# Mutating a minibinder against a bacterial SIS domain-containing protein

The target is a bacterial SIS domain-containing protein.

Target sequence: MGNGGSAATASHMANDFNKLTIVPGQPRFKAIALTDNVPLMTAWGNDTAYENIFVEQLLNFLEPGDVVIGISTSGNSPNVLKALQVAREHGAVTVGFTGRDGGQLKHLVDHCILVPSDHIGQQEDMHMVLDHVIATTLRHLIEQVDRTS

Starting binder sequence: SEFPEEPSIFEKFLEDLMKARGVKDSEEQIRKAFRVYRVGNKEIFVLPHPDDPEKVVVLIFDEEGAVQVYEIPEEDADEVEKLV

Modelled complex:
């Protein structure tokens, strides 16, 4: 989940976690992006507040042990922070992709990956690079488990 | 084991993702699958390149989780400590 360019990154990450990690004969990731249901985001934004557009969706799907990924270049996006707080309270593993100094998000999540840049374009570019690297690494790990067990 | 290894921030992150897929106790496999270097307060990971088998991707984490990313030829992978 994320706002603006980070919303596009979240949707792309879901694509990559679902597809790029496929190893024939092995279980698949089940990733969803909370940025892909635009009608639902606008319904929550219109009917309650913009800070609720992600957390309300989490409450339909979230289970203990799920991984929840928040993307915020500032690290201070209220809708991302609120969703990650609730995810942690429900026993999920929380992950943050940030820029600059990590903001509040850095102190909230179990794993924070911080791009040390003041330039939003560089932060967004690095988040996409990290998406592809992580997806490739996970596929490699799944292949190694299959071969060495 | 041959020696005690302390888990890195990125190794724990990968382990948690593998657990979410249903793979438990992957920590040792993660450590064996990738080259990890520790220089001062930084950790360096040498990972597969997503598009080019002749290259690797190098992640350099500091103690706060800040990351730097490099692409280098595979033949240079043994010299990654020079990037710090």
């Amino acid at each position: 989940m994320g706002n603006g360019g980070s919303a596009a990154t979240a949707s792309h990450m879901a694509n990559d976690f679902n597809k790029l990690t496929i190893v024939p004969g092995q279980p698949r990731f089940k990733a969803i992006a909370l940025t892909d249901n635009v009608p639902l985001m606008t319904a929550w934004g219109n009917d309650t507040a913009y800070e609720n557009i992600f957390v309300e969706q989490l409450l339909n799907f979230l289970e203990p042990g799920d991984v929840v990924i928040g993307i915020s270049t500032s690290g201070n996006s209220p809708n991302v922070l609120k969703a990650l707080q609730v995810a942690r309270e429900h026993g999920a593993v929380t992950v943050g992709f940030t820029g600059r100094d990590g903001g509040q998000l850095k102190h909230l999540v179990d794993h924070c990956i911080l791009v040390p840049s003041d330039h939003i374009g560089q932060q967004e570019d690095m988040h996409m690079v990290l998406d592809h690297v992580i997806a490739t690494t996970l596929r490699h790990l799944i292949e190694q488990v299959d071969r060495t067990s | 084991s041959e020696f005690p290894e302390e888990p890195s921030i990125f190794e724990k992150f990968l382990e948690d993702l593998m657990k979410a897929r249903g793979v438990k106790d992957s920590e040792e496999q993660i450590r064996k699958a990738f080259r990890v270097y520790r220089v001062g307060n930084k950790e360096i990971f040498v990972l597969p390149h997503p598009d080019d088998p002749e290259k690797v991707v190098v992640l350099i984490f500091d103690e706060e989780g800040a990351v730097q990313v490099y692409e280098i030829p595979e033949e240079d992978a043994d010299e990654v400590e020079k990037l710090v």

All structures and binding changes described here are computational predictions, not experimental observations.

## Mutant 1: F34I

Problem: What does F34I, in a loop of the binder, do to binding?

Solution: It is predicted to boost binding. Isoleucine packs against target T137 and L141, just as phenylalanine did. Elsewhere, binder F10 gains target I113, while binder L14 loses target L141. A smaller hydrophobic side chain may fit this helical surface more comfortably, though the contacts alone do not explain the gain. This mutant becomes the parent sequence, the baseline for comparison.

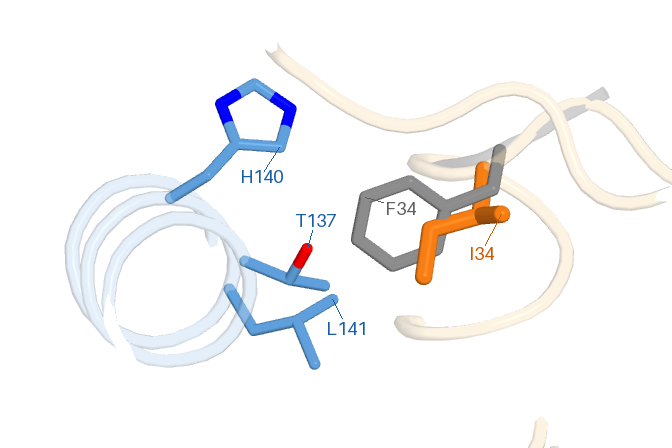
F34I beside target T137, H140 and L141, with the old side chain gray, the new one orange and target residues blue. Throughout, dashed lines are the polar contacts of just the one model drawn; a bond that most other predictions lack is treated as absent in the text.

## Mutant 2: L47I/F61G/G65Y

Problem: How does the binder respond to L47I/F61G/G65Y, spread across three strands?

Solution: Predicted binding is much weaker, and the model cannot place the binder reliably. In the parent sequence, L47 rests on target V133, F61 grazes target I113, and G65 forms a backbone hydrogen bond with target L114. Removing a ring could destabilize the binder's sheet, and a tyrosine could crowd the backbone pairing, but neither effect is isolated. The mutations are dropped.

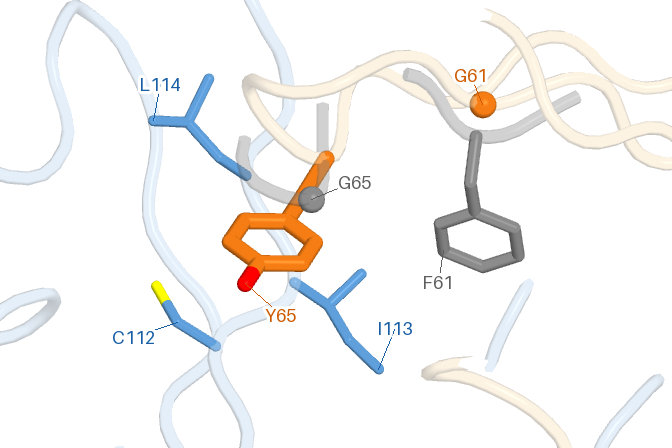
G65Y and F61G with target C112, I113 and L114.

## Mutant 3: I30R/A33N/F61R

Problem: What follows from I30R/A33N/F61R, in the binder's second helix and third strand?

Solution: The mutant is predicted to bind far more weakly, again with no trustworthy arrangement of the complex. Binder I30 had packed on target L141, A33 had brushed target H140, L141 and Q144, and F61 had lain near target I113. Charged side chains plausibly suit the greasy L141 and I113 poorly, although there are no new contacts to check. The parent sequence stays.

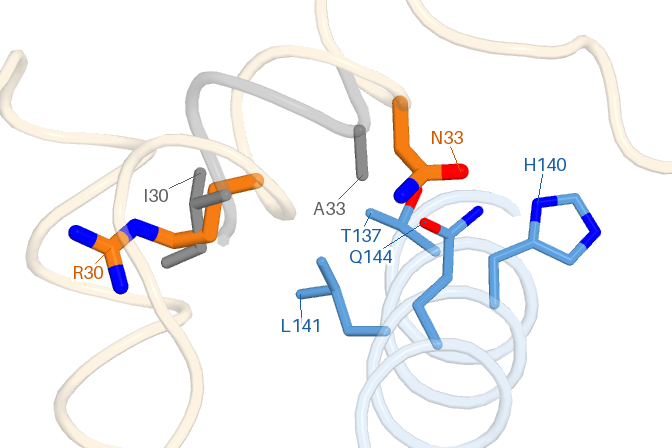
A33N and I30R with target T137, H140, L141 and Q144.

## Mutant 4: K12R

Problem: Does K12R, in the binder's first helix, alter binding?

Solution: Predicted binding is essentially unchanged. Lysine packs against target H111, whereas arginine keeps the positive charge but only skims that ring. The snugness of this contact seems to matter little, and K12 is retained.

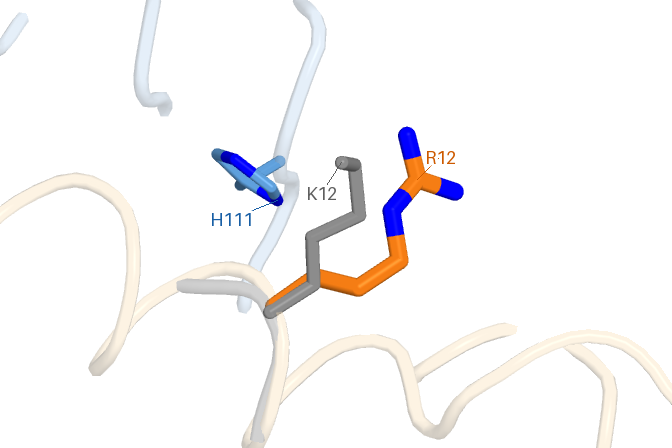
K12R next to target H111.

## Mutant 5: E28K/A33Y/V69H

Problem: What happens with E28K/A33Y/V69H, in the binder's second helix and fourth strand?

Solution: Predicted binding is improved. Tyrosine 33 settles against target Q144, which alanine only brushed, and histidine 69 keeps valine's contact with target M126 while reaching V129. Binder position 28 has no lasting target contact before or after.

Elsewhere, binder F13 gains target F97, and binder F61 and V67 gain target I113, while binder I30 loses target L141. The added reach of the rings may help, but the credit belongs to the set, which enters the parent sequence.

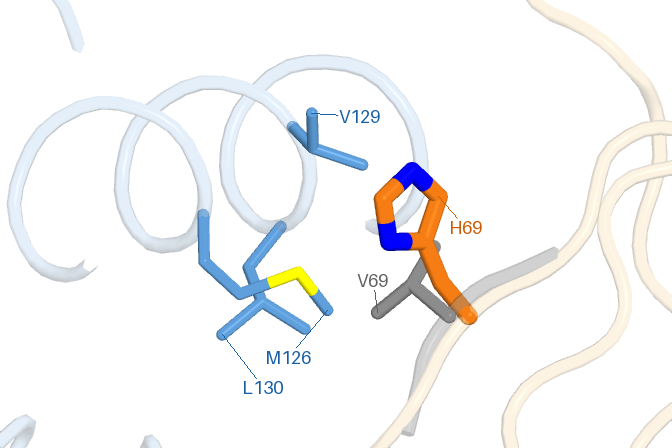
V69H with target M126, V129 and L130.

## Mutant 6: V57S/A66T

Problem: How do the binder's strand mutations V57S/A66T fare?

Solution: This pair is predicted to bind more tightly. Serine 57 still meets target V133, threonine 66 still meets target P116, and binder L14 picks up target T137. Threonine favors strands and might steady the segment that pairs with target L114, but the largely unchanged contacts offer no clear explanation. Both mutations are carried forward.

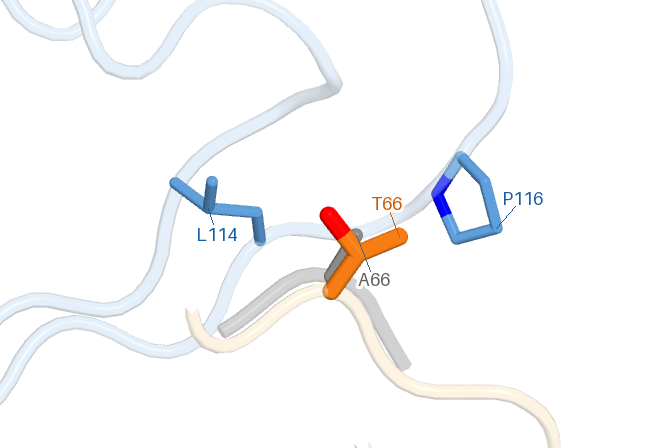
A66T with target L114 and P116.

## Mutant 7: Q29I

Problem: What is the effect of Q29I in the binder's second helix?

Solution: Predicted binding is stronger. Glutamine made only glancing contact with target L141, Q144 and T148. Isoleucine packs against target L141 and V145, and neighboring binder I30 regains L141. The likely reason is that a nonpolar side chain covers this hydrophobic stretch of helix better than a polar amide does. Q29I joins the parent sequence.

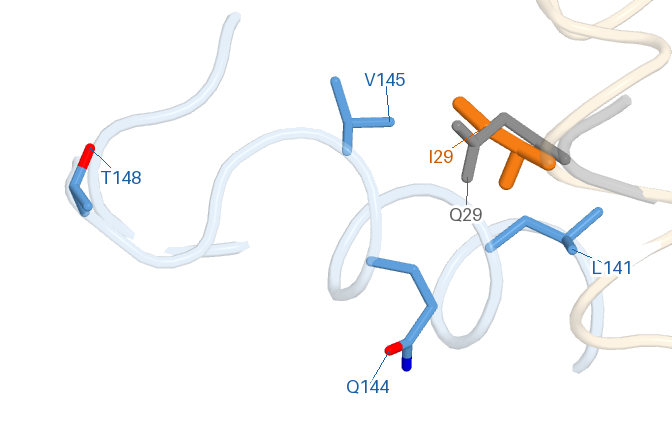
Q29I with target L141, Q144, V145 and T148.

## Mutant 8: R21F/L59V

Problem: Where does R21F/L59V, in the binder's first helix and third strand, take binding?

Solution: It is predicted to diminish binding sharply. Binder R21 packs on target P27, F29 and I142 and hydrogen-bonds to the P27 backbone. Phenylalanine keeps the packing and adds target R28, but cannot donate that bond. The shorter valine at 59 scarcely reaches target L130, where leucine packed.

Binder F13 and L17 also lose target F97 and F17, respectively, and binder V67 trades target M126 for V115 and L130. Either mutation could be responsible, and neither is kept.

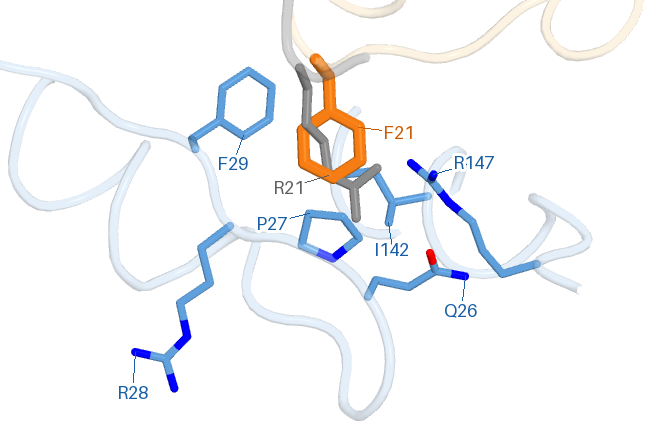
R21F with target Q26, P27, R28, F29, I142 and R147.

## Mutant 9: R21M/L47F

Problem: And what of R21M/L47F, in the binder's first helix and second strand?

Solution: Predicted binding is reduced. Methionine 21 lies against target R28, F29 and I142, but loses both the packing and the hydrogen bond with P27. Phenylalanine 47 keeps target V133 and adds T137, while binder L14, M18 and V23 lose target T137, I142 and V145, respectively. As with R21F, greasy contact may be a poor substitute for arginine's hydrogen bond, though L47F could contribute. The parent sequence stands.

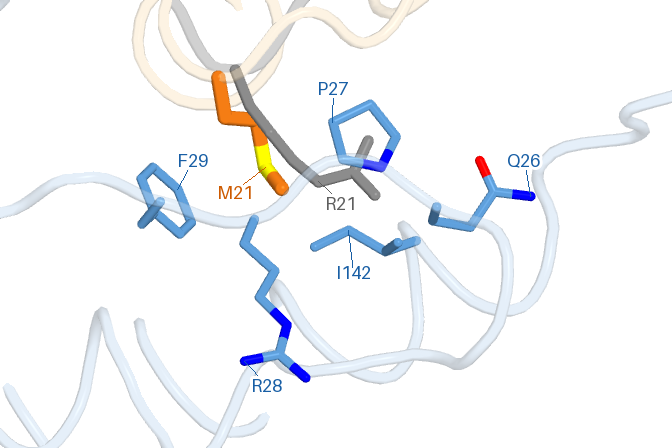
R21M with target Q26, P27, R28, F29 and I142.

## Mutant 10: Y33A/T66G

Problem: What does shortening two binder side chains with Y33A/T66G do?

Solution: The mutant is predicted to bind more weakly. Alanine 33 still packs on target Q144, as tyrosine did. Glycine 66 gives up threonine's packing on target P116, barely reaching it or L114. The missing side chain and extra flexibility may loosen this strand, but losing the tyrosine ring could also matter. Y33 and T66 remain.

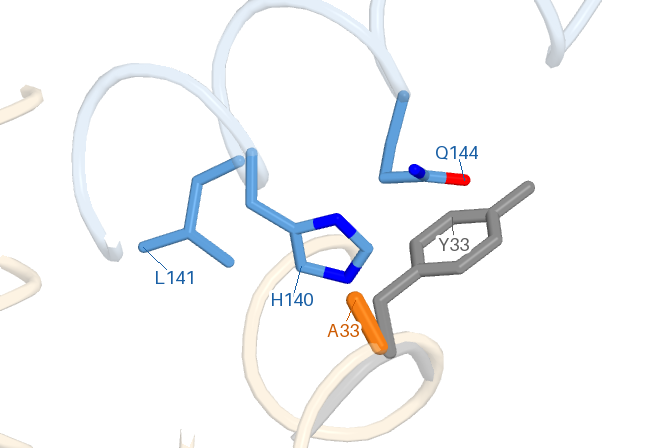
Y33A with target H140, L141 and Q144.

## Mutant 11: E64R

Problem: How does the charge reversal E64R, in a binder loop, affect binding?

Solution: Predicted binding is about the same. Glutamate formed a salt bridge with target K106 in the starting design, but in the parent sequence it merely grazes target C112 and L114. Arginine brings a like charge near K106, and binder L59 gains target V133. Perhaps the loop is exposed enough for water to soften the repulsion. The mutation is not adopted.

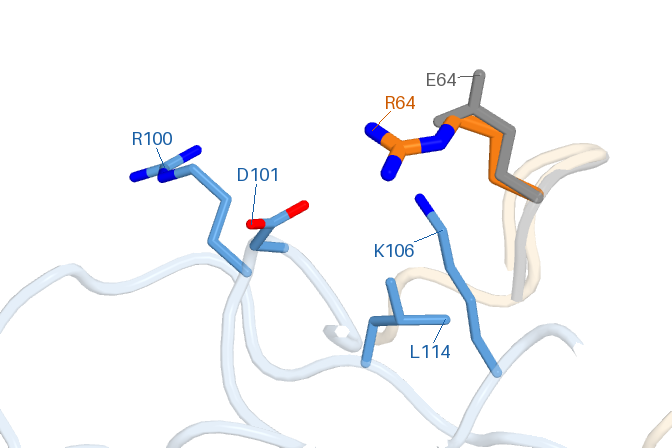
E64R with target R100, D101, K106 and L114.

## Mutant 12: F61L/G65R

Problem: What comes of F61L/G65R, in the binder's third and fourth strands?

Solution: Predicted binding is greatly reduced. Leucine 61 hardly reaches target I113, which phenylalanine packed against. Arginine 65 preserves glycine's backbone hydrogen bond with target L114 and adds packing on C112. Further away, binder I9 loses target H111, and binder M18 loses target L138 and I142. The mutations may shift how the first helix sits, at a cost the new packing does not repay. Both are discarded.

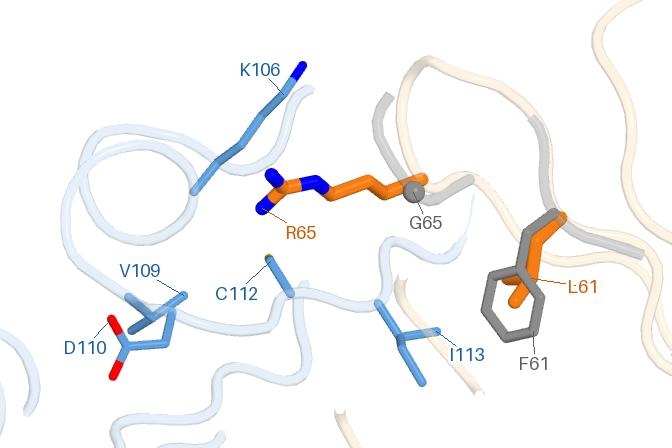
G65R and F61L with target K106, V109, D110, C112 and I113.

## Mutant 13: R21F/P50L/F61Y

Problem: How does R21F/P50L/F61Y, spanning a binder helix, loop and strand, compare?

Solution: Much weaker binding is predicted. Phenylalanine 21 again adds target R28 but forfeits the hydrogen bond to P27. Leucine 50 keeps target H132 but loses proline's contact with V133, while tyrosine 61 still packs on target I113. Binder I9, F10 and L17 lose target H111, I134 and F17, respectively. The missing hydrogen bond is a recurring suspect, though removing proline may also relax the loop. The parent sequence is kept.

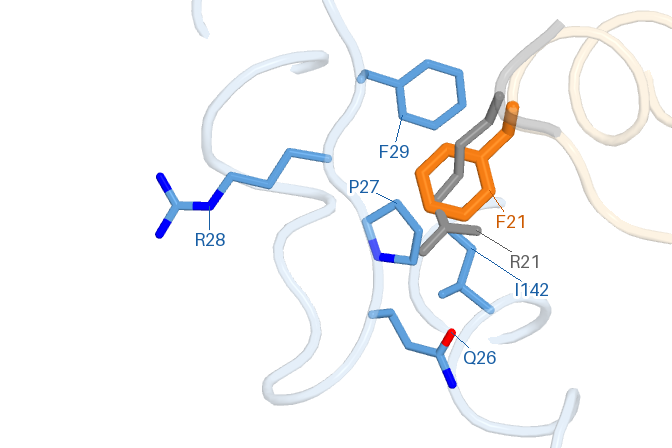
R21F with target Q26, P27, R28, F29 and I142.

## Mutant 14: A20G/L47I/P50L

Problem: What results from A20G/L47I/P50L, in a binder helix, strand and loop?

Solution: These mutations are predicted to diminish binding severely. Alanine 20 only skimmed target G65 and V67, and glycine skims just G65. Isoleucine 47 adds target T137 to V133, while leucine 50 again loses V133. Binder P48 and S57 lose target T137 and V133, respectively.

New hydrogen bonds, from binder R21 to target Q26 and from binder Y33 to target H140, apparently do not compensate. Glycine may weaken the helix, or the other mutations may unsettle the packing around V133. None is retained.

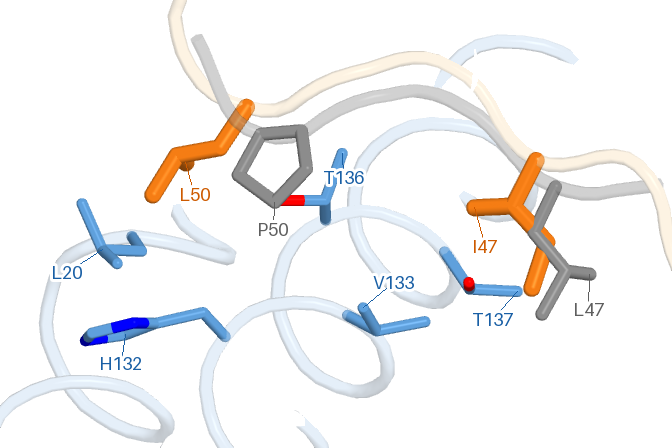
P50L and L47I with target L20, H132, V133, T136 and T137.

## Mutant 15: F10R

Problem: What does F10R, in the binder's first helix, do on its own?

Solution: Predicted binding is weaker. Phenylalanine packs against target I113 and I134, whereas arginine leaves both and just grazes C112. Binder I9, F13 and L17 also lose target H111, F97 and F17, respectively. A charged group probably cannot fill this hydrophobic site, and the helix loosens around it. F10 stays.

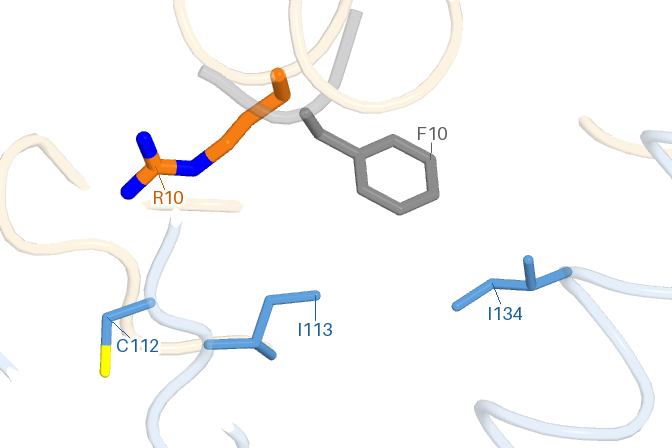
F10R with target C112, I113 and I134.

## Mutant 16: K12R

Problem: Does K12R behave differently in the present parent sequence?

Solution: Once more, predicted binding hardly moves. Lysine's packing on target H111 again gives way to a light touch from arginine, suggesting that either positive side chain is tolerated. The binder keeps K12.

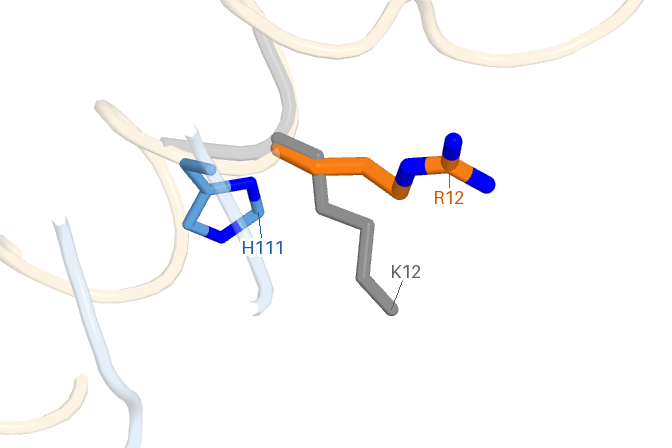
K12R alongside target H111.

## The resulting design

The best design is mutant 7, which carries E28K/Q29I/A33Y/F34I/V57S/A66T/V69H. It is predicted to bind far more tightly than the starting binder, with a confidently modelled interface.

Final binder sequence: SEFPEEPSIFEKFLEDLMKARGVKDSEKIIRKYIRVYRVGNKEIFVLPHPDDPEKVSVLIFDEEGTVQHYEIPEEDADEVEKLV

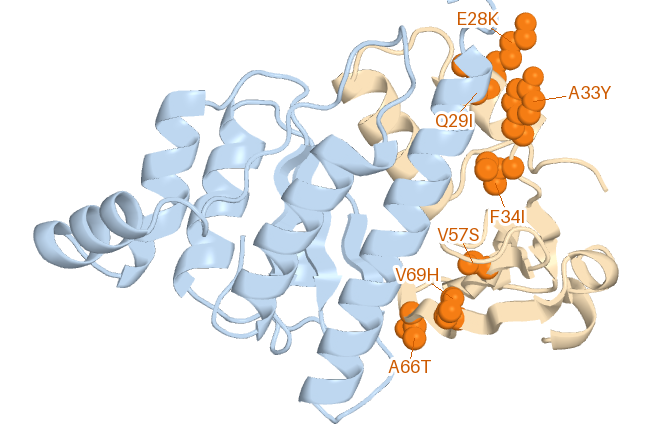
The whole final complex, with the target pale blue, the binder pale orange and side chains that differ from the start as orange spheres.

## What this target wants from a binder

The predictions favor a hydrophobic face on the binder's first helix. F10 and F13 cover target I113 and I134, while L17 and M18 meet target L138. At the helix's end, they favor R21, which combines packing with a hydrogen bond to the backbone of target P27. Around target L141 and V145, branched nonpolar side chains suit the binder, and isoleucines at 29 and 34 each improve predicted binding alone.

In the binder's sheet, G65 and V67 pair with the backbone of target L114, F61 rests on target I113, and L59 on target L130. Binder L47 and P50 cover target V133. Binder Y33, S57, T66 and H69 are favored only as members of combinations.

The predictions argue against arginine at binder position 10. They also discourage replacing binder R21, L47, P50, F61 or G65, though those losses always involve several mutations at once. Binder positions 12 and 64 tolerate arginine without benefit. Overall, the favored binder covers the target's hydrophobic surface while preserving the hydrogen bonds to its backbone.